Biochemist: The target is a Se/S carrier protein-like domain-containing protein from Bacillota: MNKEYLSTDIPVSSLTYALKGQKLLEQKGFRAWAGRDHDRIQGCGYKLTVKGDAQRAKQLLQSGGIKLARSTQPKAGEGR

The starting antibody Fv, with its heavy (HC) and light (LC) chains each numbered sequentially, is: VH: EVQLVESGAEVVKPGASVKMSCKASGYTNTSHLMHWIKQTPGQGLEWIGAINIGDGSTSYTQKFKVKATLTSDKSSSTAYMQLSSLTSEDSAVYFCARRAPGPAHHLHYWGQGTSVTVSS VL: DIVMTQSPASLTVSLGQRATISCRASKSLNFVGFNYLHWYQQRPGQPPKLLIYLASRLYSGVPARFNGSGSGTDFTLNIHPVEEEDAATYYCQHTYELPYTFGSGTKLEIK

Backbone model:
């Protein structure tokens, strides 16, 4: 499976987390880019774009304390 | 495999309005932007603005904030642009475009263009 | 808004020679190590087609005779050797921030 050539955007909560996450992923052998998320047309959004296994990249970010912009948990105030 | 199909050419009178469409196919309808670009011989390509088809939020280049109104229909994956109070300066080809996923946000998928001619 | 200044407005190049197109931004396009500058080719009657993204990265399927370079505010597209099919208008464009803006275009003719 050639997942390393796939490009996936992972929204993150701040530029600081985007930069920290980029370093973490690069230390683990990913190609990663911190950038603005212009798909968030209203307001300031940030993202990490990664090539390869996006699920492993998300797991590494979460275990490394990087706050993602979207939670896998219910909406705010519901079972957080 | 993503395709953008724009509505047909328009010939309209000064002072009128025109509404054109851009339908996306072969692409999941998520919170993705549809971009609109004006092309004239004298000014080349100008980015008008974009709409998030999923939530209807918009952003415009200041020059076009009054001239253009972007709307969308999420269920049909269709974006619309209305141009108001038309003058000869609005005669142009209008493209819709979308980016592919990736870091750069460059515009990759383009419609075929809608020609608008404003004539008396 | 970021102003993109493109030159020349047109050029005529002999088959097999080098075409050089310049693009200058009113503000640095560098963000976190990448330059958000892209080059498009447009043939008459067609929509623009991506050639180069992030200043120097060749889009898949684009011939290697196209080369992008530069950083910050100054960027260059080189075409060498020029072929008949390269007759088109070329645009630079940034995606550093909204609103996106384009250069004024360069019409390339082959003699």
């Amino acid at each position: 499976m050639n997942k390393e050539y796939l490009s996936t955007d992972i929204p993150v909560s701040s530029l600081t987390y985007a930069l920290k996450g980029q370093k973490l992923l690069e230390q683990k052998g990913f190609r990663a880019w911190a950038g603005r998320d212009h798909d968030r047309i209203q307001g300031c959004g940030y993202k990490l774009t990664v090539k390869g296994d996006a699920q492993r990249a998300k797991q590494l970010l979460q275990s490394g304390g990087i706050k993602l912009a979207r939670s896998t948990q219910p909406k705010a105030g519901e079972g957080r | 495999e993503v395709q953008l199909v724009e509505s047909g050419a328009e010939v309209v009178k000064p002072g009128a309005s025109v509404k054109m469409s851009c339908k996306a196919s072969g692409y999941t309808n998520t919170s993705h932007l549809m971009h609109w670009i004006k092309q004239t011989p004298g000014q080349g390509l100008e980015w008008i603005g974009a709409i998030n088809i999923g939530d209807g939020s918009t952003s415009y280049t200041q020059k076009f904030k009054v001239k253009a109104t972007l709307t969308s229909d999420k269920s049909s994956s269709t974006a619309y642009m209305q141009l108001s109070s038309l003058t000869s300066e609005d005669s142009a080809v209008y493209f819709c475009a979308r980016r592919a996923p990736g870091p750069a946000h460059h515009l990759h998928y383009w419609g075929q263009g809608t020609s608008v001619t404003v004539s008396s | 808004d970021i102003v993109m200044t493109q030159s020349p407005a047109s050029l005529t190049v002999s088959l097999g020679q080098r075409a050089t197109i310049s693009c200058r931004a009113s503000k640095s396009l560098n963000f976190v190590g990448f330059n958000y500058l892209h080059w498009y080719q447009q043939r008459p009657g067609q929509p623009p087609k991506l050639l180069i993204y992030l200043a120097s990265r060749l889009y898949s399927g684009v011939p290697a005779r196209f080369n992008g370079s530069g950083s910050g505010t100054d960027f260059t597209l080189n075409i060498h050797p020029v072929e008949e099919e390269d007759a088109a208008t070329y645009y630079c464009q940034h995606t550093y921030e909204l609103p996106y803006t384009f250069g004024s275009g360069t019409k390339l003719e082959i003699k």

Structural biologist: Every structure and binding outcome here comes from computation rather than experiment.

Biochemist: LC Phe31 in CDR-L1 rests against target Leu15, Gly35 and Arg36, while LC Tyr96 in CDR-L3 hydrogen-bonds to target Arg36 and His38. In which direction do LC F31R and Y96N push binding?

Structural biologist: Sharply downward, in the prediction. No reliable pose emerges, so the new contacts are unknown. Arginine may be unwelcome beside the target's positive Arg36, but either edit could be responsible.

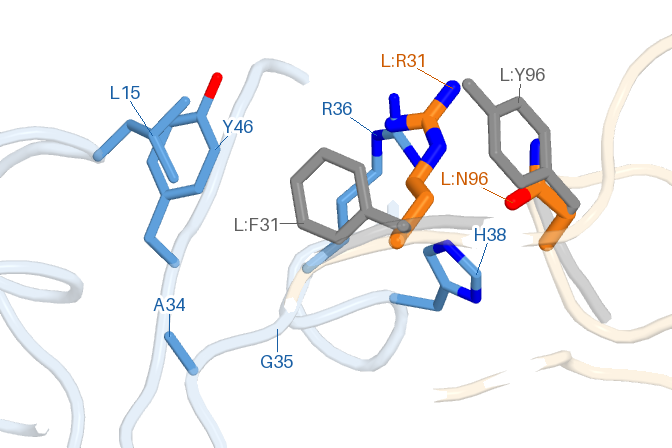
LC F31R and Y96N overlaid on the parent pose near target Leu15, Arg36 and His38, with old side chains gray, new ones orange and target residues blue. Throughout, dashed lines are the polar contacts of just the one model drawn; the text counts only contacts that most of the models share.

Biochemist: HC Arg99 in CDR-H3 forms salt bridges with target Asp9 and Asp39, and LC Phe34 in CDR-L1 lies against target Trp33. How would HC R99F with LC F34R change engagement?

Structural biologist: Predicted engagement weakens greatly. HC Phe99 meets target His38 and LC Arg34 still reaches Trp33, but the salt bridges vanish, as do CDR-L3 hydrogen bonds to His38. Losing both charge pairing and aromatic packing probably hurts.

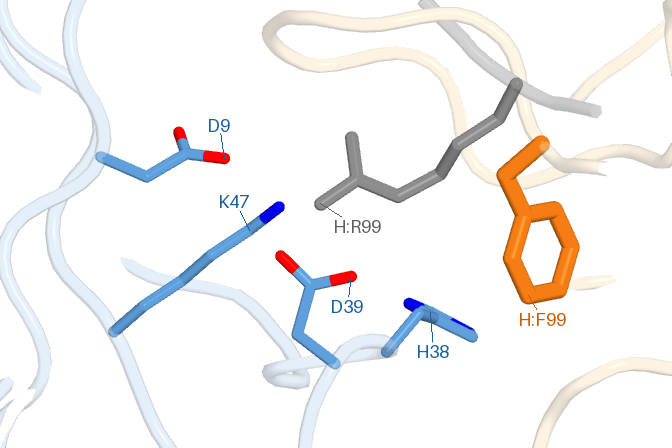
HC R99F with target Asp9, His38, Asp39 and Lys47.

Biochemist: The backbone of HC Gly102 in CDR-H3 bonds to target Lys47, and LC Tyr100 in CDR-L3 touches and hydrogen-bonds to target His38. Would a candidate with HC G102D and LC Y100S outcompete the parent sequence?

Structural biologist: No, it is predicted to lose. Neither new residue holds a lasting contact, and the binder shifts. The loop may need glycine's flexibility, and serine is probably too short to replace tyrosine.

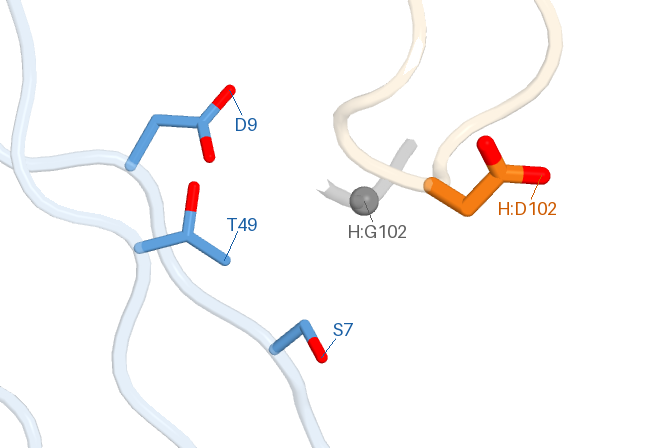
HC G102D with target Ser7, Asp9 and Thr49.

Biochemist: Which way does LC F31Q alone push binding, replacing the ring that lies on target Leu15, Gly35 and Arg36?

Structural biologist: Steeply downward, by the computation. There is no trustworthy pose to inspect, but this single edit suggests that a polar amide cannot replace the ring's broad hydrophobic surface.

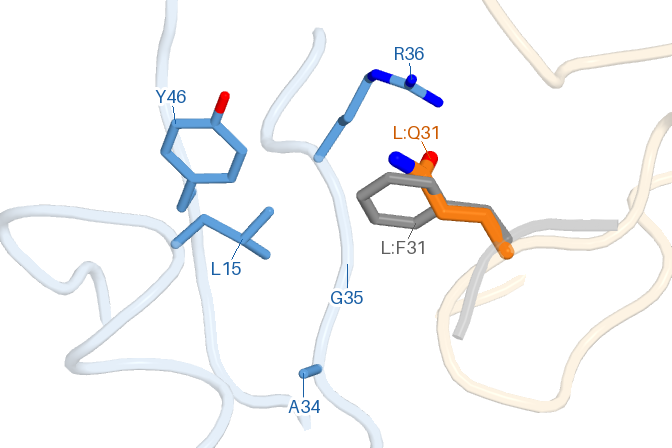
LC F31Q overlaid on the parent pose near target Leu15, Gly35, Arg36 and Tyr46.

Biochemist: HC Thr58 in CDR-H2 makes a backbone hydrogen bond to target Gln42, and LC Leu98 in CDR-L3 grazes target His38 and Ile41. What do HC T58P and LC L98D do to engagement?

Structural biologist: They severely weaken modelled engagement, leaving the pose uncertain. Proline could distort the bonding backbone, and aspartate could be costly beside the target's hydrophobic Ile41. Their effects cannot be separated here.

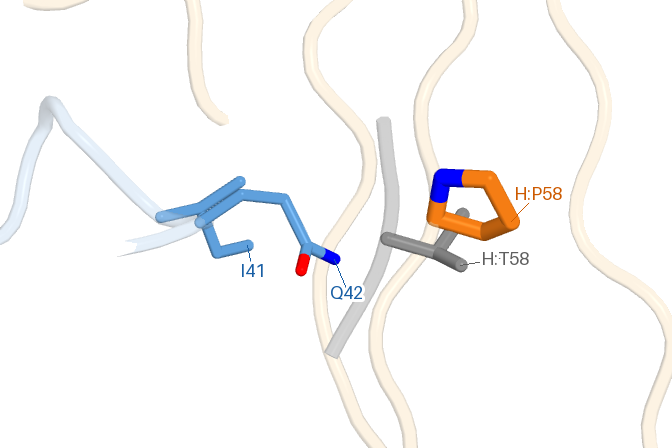
HC T58P overlaid on the parent pose near target Ile41 and Gln42.

Biochemist: HC Ser59 in CDR-H2 touches target Ile41. HC His105 in CDR-H3 leans on target His38 and hydrogen-bonds to Lys47. Would HC S59G with H105F beat the parent sequence?

Structural biologist: No, it is expected to lose heavily. HC Gly59 hardly reaches Ile41, while HC Phe105 contacts target Asp37, His38 and Lys47 without the hydrogen bond. Nonpolar bulk may be a poor trade in such polar surroundings.

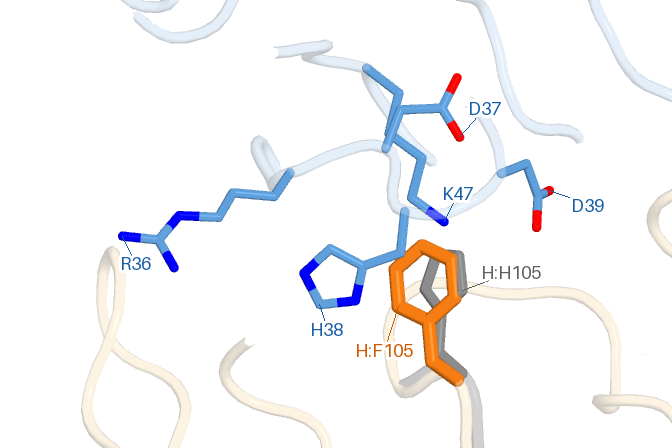
HC H105F near target Asp37, His38 and Lys47, with the parent overlaid on the candidate's pose.

Biochemist: LC Tyr36 in CDR-L1 skims target Ala34 and Gly35, beside the patch under LC Phe31. Where does pairing LC Y36L with F31Q send binding?

Structural biologist: Far downward, in the prediction, with no dependable pose. LC F31Q fares very poorly alone, so this says little about leucine.

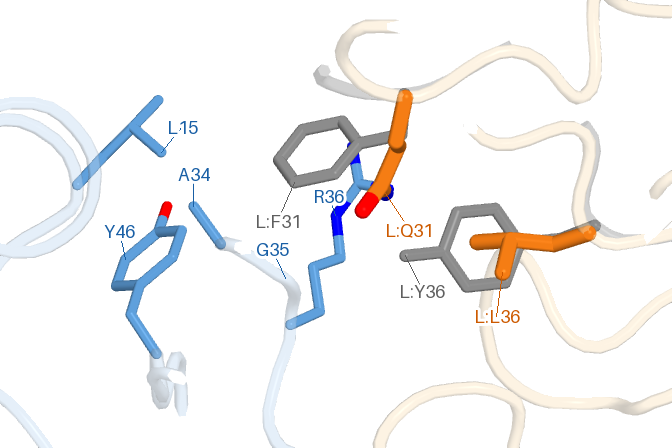
LC F31Q and Y36L overlaid on the parent pose near target Leu15, Ala34, Gly35 and Arg36.

Biochemist: How would HC R99V alone, replacing the partner of target Asp9 and Asp39, change engagement?

Structural biologist: It weakens predicted engagement. Valine finds no stable contact, and new hydrogen bonds from HC His32 and His105 do not compensate. Arginine's salt bridges apparently outweigh any repulsion from nearby target Lys47.

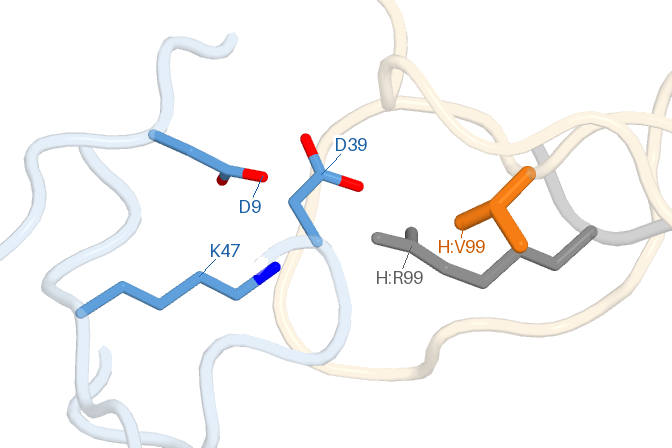
HC R99V with target Asp9, Asp39 and Lys47.

Biochemist: HC Ala50 in CDR-H2 only brushes target Ile41, as HC Pro101 in CDR-H3 does target Ser7. Would HC A50L with P101Y outcompete the parent sequence?

Structural biologist: No, the prediction has it losing. HC Leu50 presses on Ile41 and HC Tyr101 on target Thr8 and Asp9, while HC Ser59 leaves Ile41. Contacts are mostly gained, so they do not explain the decline.

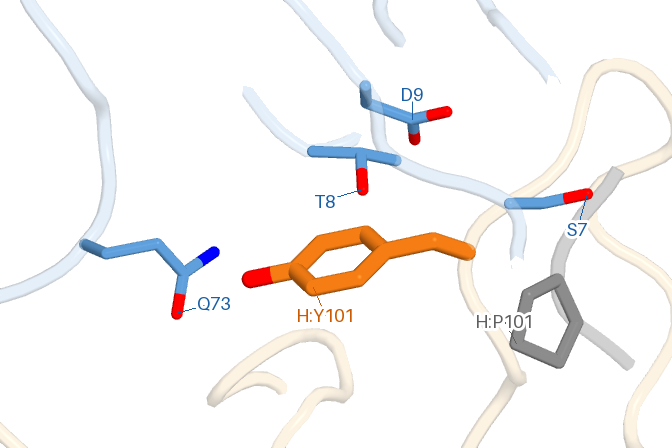
HC P101Y with target Ser7, Thr8, Asp9 and Gln73.

Biochemist: HC Leu33 in CDR-H1 sits against target Asp39 and Ile41. In which direction does HC L33A push binding?

Structural biologist: Upward, as modelled, and this becomes the parent sequence. HC Ala33 still touches Ile41, and its backbone now bonds to Asp39. HC His32 and Asn52 join that patch as HC Ser59 lets go. Removing leucine's particular shape may let the target loop settle better.

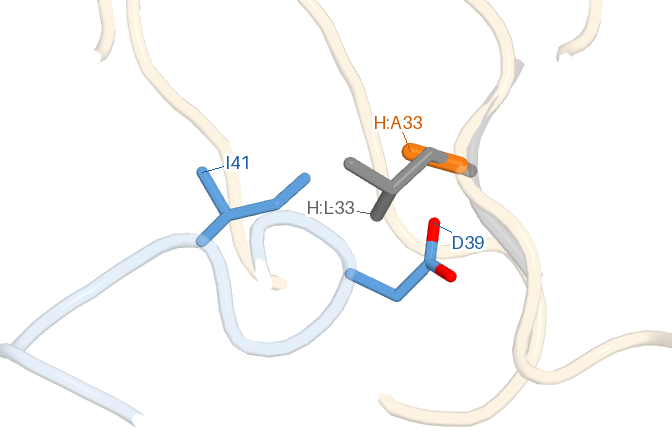
HC L33A near target Asp39 and Ile41, with the earlier binder overlaid on the candidate's pose.

Biochemist: HC Ala33 now meets target Asp39 and Ile41, while LC Tyr96 lies along target Arg36 and bonds through its backbone to Arg36 and His38. How would HC A33I with LC Y96H change engagement?

Structural biologist: Predicted engagement strengthens, and both edits enter the parent sequence. HC Ile33 nestles against Asp39 and Ile41, which gain hydrogen bonds from HC Ser31 and Ser59 as HC His32 and Asn52 withdraw. LC His96 keeps the backbone bonds and adds a side-chain bond to Arg36. Isoleucine's branching may fit better than leucine's, but neither edit can claim the gain alone.

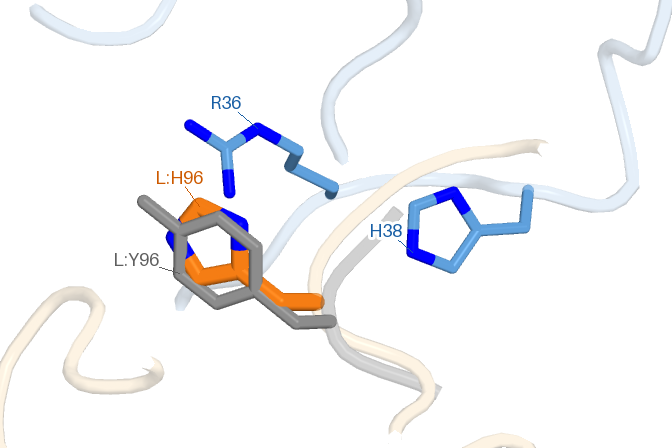
LC Y96H with target Arg36 and His38.

Biochemist: LC Tyr36 makes only glancing contact with target Ala34 and Gly35. Would LC Y36G outcompete the new parent sequence?

Structural biologist: No, it is predicted to lose by a wide margin. Glycine holds no contact, and HC contacts rearrange. So light a touch hardly explains the drop; perhaps the ring braces the neighbouring loops.

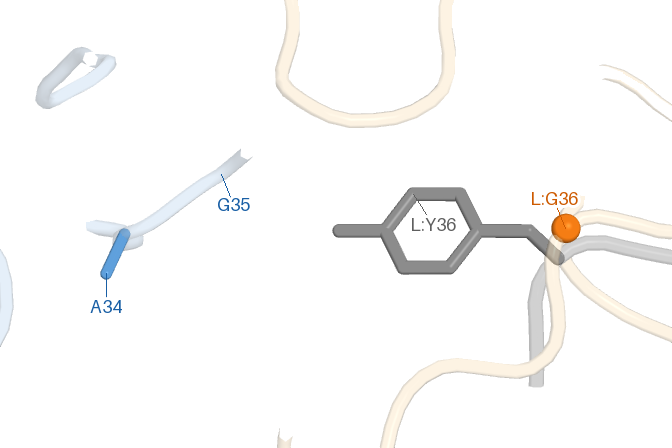
LC Y36G with target Ala34 and Gly35.

Biochemist: HC His32 in CDR-H1 just reaches target Gln73, and LC His96 bonds to target Arg36 and His38. Which way do HC H32I and LC H96D push binding?

Structural biologist: Predicted binding stays about level, so neither is kept. HC Ile32 gains a backbone bond to Gln73 and touches target Pro74. LC Asp96 forms a salt bridge with Arg36 and retains the backbone bonds, which may matter more than charge.

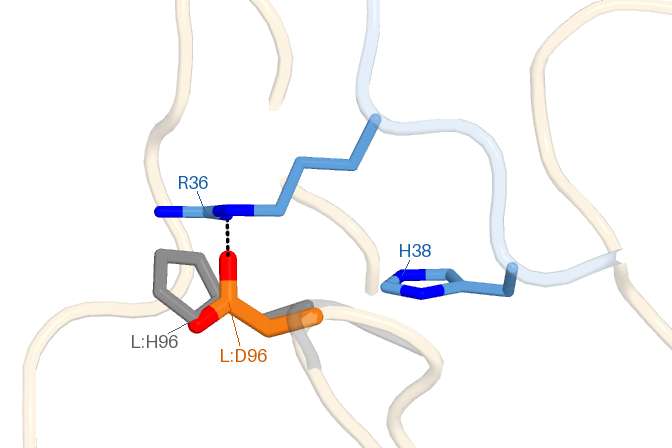
LC H96D with target Arg36 and His38.

Biochemist: LC Tyr59 in CDR-L2 grazes target Glu4. How would LC Y59E change engagement?

Structural biologist: Computed engagement is essentially unchanged, and the parent sequence stands. The new glutamate has no persistent partner, suggesting that this peripheral position contributes little.

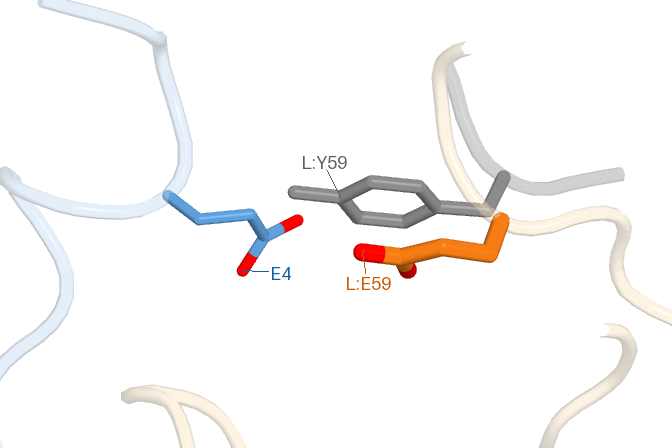
LC Y59E with target Glu4.

Biochemist: HC Ser31 in CDR-H1 hydrogen-bonds to target Asp39, and HC His106 in CDR-H3 skims target Glu4. Would HC S31G with H106I outcompete the parent sequence?

Structural biologist: Plausibly not; they look evenly matched in the prediction, so the edits are dropped. HC Gly31 loses the bond and HC Ile106 has no steady partner. New hydrogen bonds elsewhere, to target Ser7 and His38, may compensate.

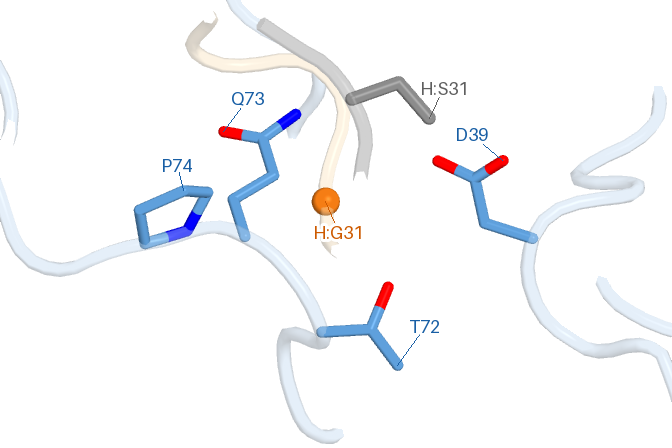
HC S31G with target Asp39, Thr72 and Pro74.

Biochemist: Which design is best overall?

Structural biologist: The one carrying HC L33I and LC Y96H, predicted to bind far better than the start: VH: EVQLVESGAEVVKPGASVKMSCKASGYTNTSHIMHWIKQTPGQGLEWIGAINIGDGSTSYTQKFKVKATLTSDKSSSTAYMQLSSLTSEDSAVYFCARRAPGPAHHLHYWGQGTSVTVSS VL: DIVMTQSPASLTVSLGQRATISCRASKSLNFVGFNYLHWYQQRPGQPPKLLIYLASRLYSGVPARFNGSGSGTDFTLNIHPVEEEDAATYYCQHTHELPYTFGSGTKLEIK

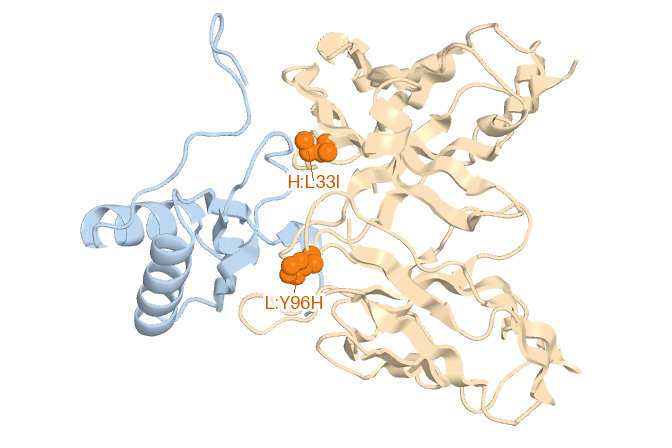
The final complex, with the target pale blue, the binder pale orange, and HC Ile33 and LC His96 as orange spheres.

Biochemist: What does this target want from a binder?

Structural biologist: The predictions favor aromatic rings at LC 31, over target Leu15 and Gly35, and at LC 36, plus HC Arg99 for target Asp9 and Asp39. Near target Ile41, they prefer alanine to leucine at HC 33, and isoleucine there most when paired with LC His96. At LC 96, backbone bonds to target Arg36 and His38 recur with tyrosine, histidine and aspartate.

Less certainly, since the edits are paired, they favor keeping LC Phe34 on target Trp33, LC Tyr100 on target His38, and HC Gly102 and His105 bonded to target Lys47. They disfavor polar replacements at LC 31, hydrophobic ones at HC 99, glycine at LC 36, and possibly proline at HC 58 or aspartate at LC 98.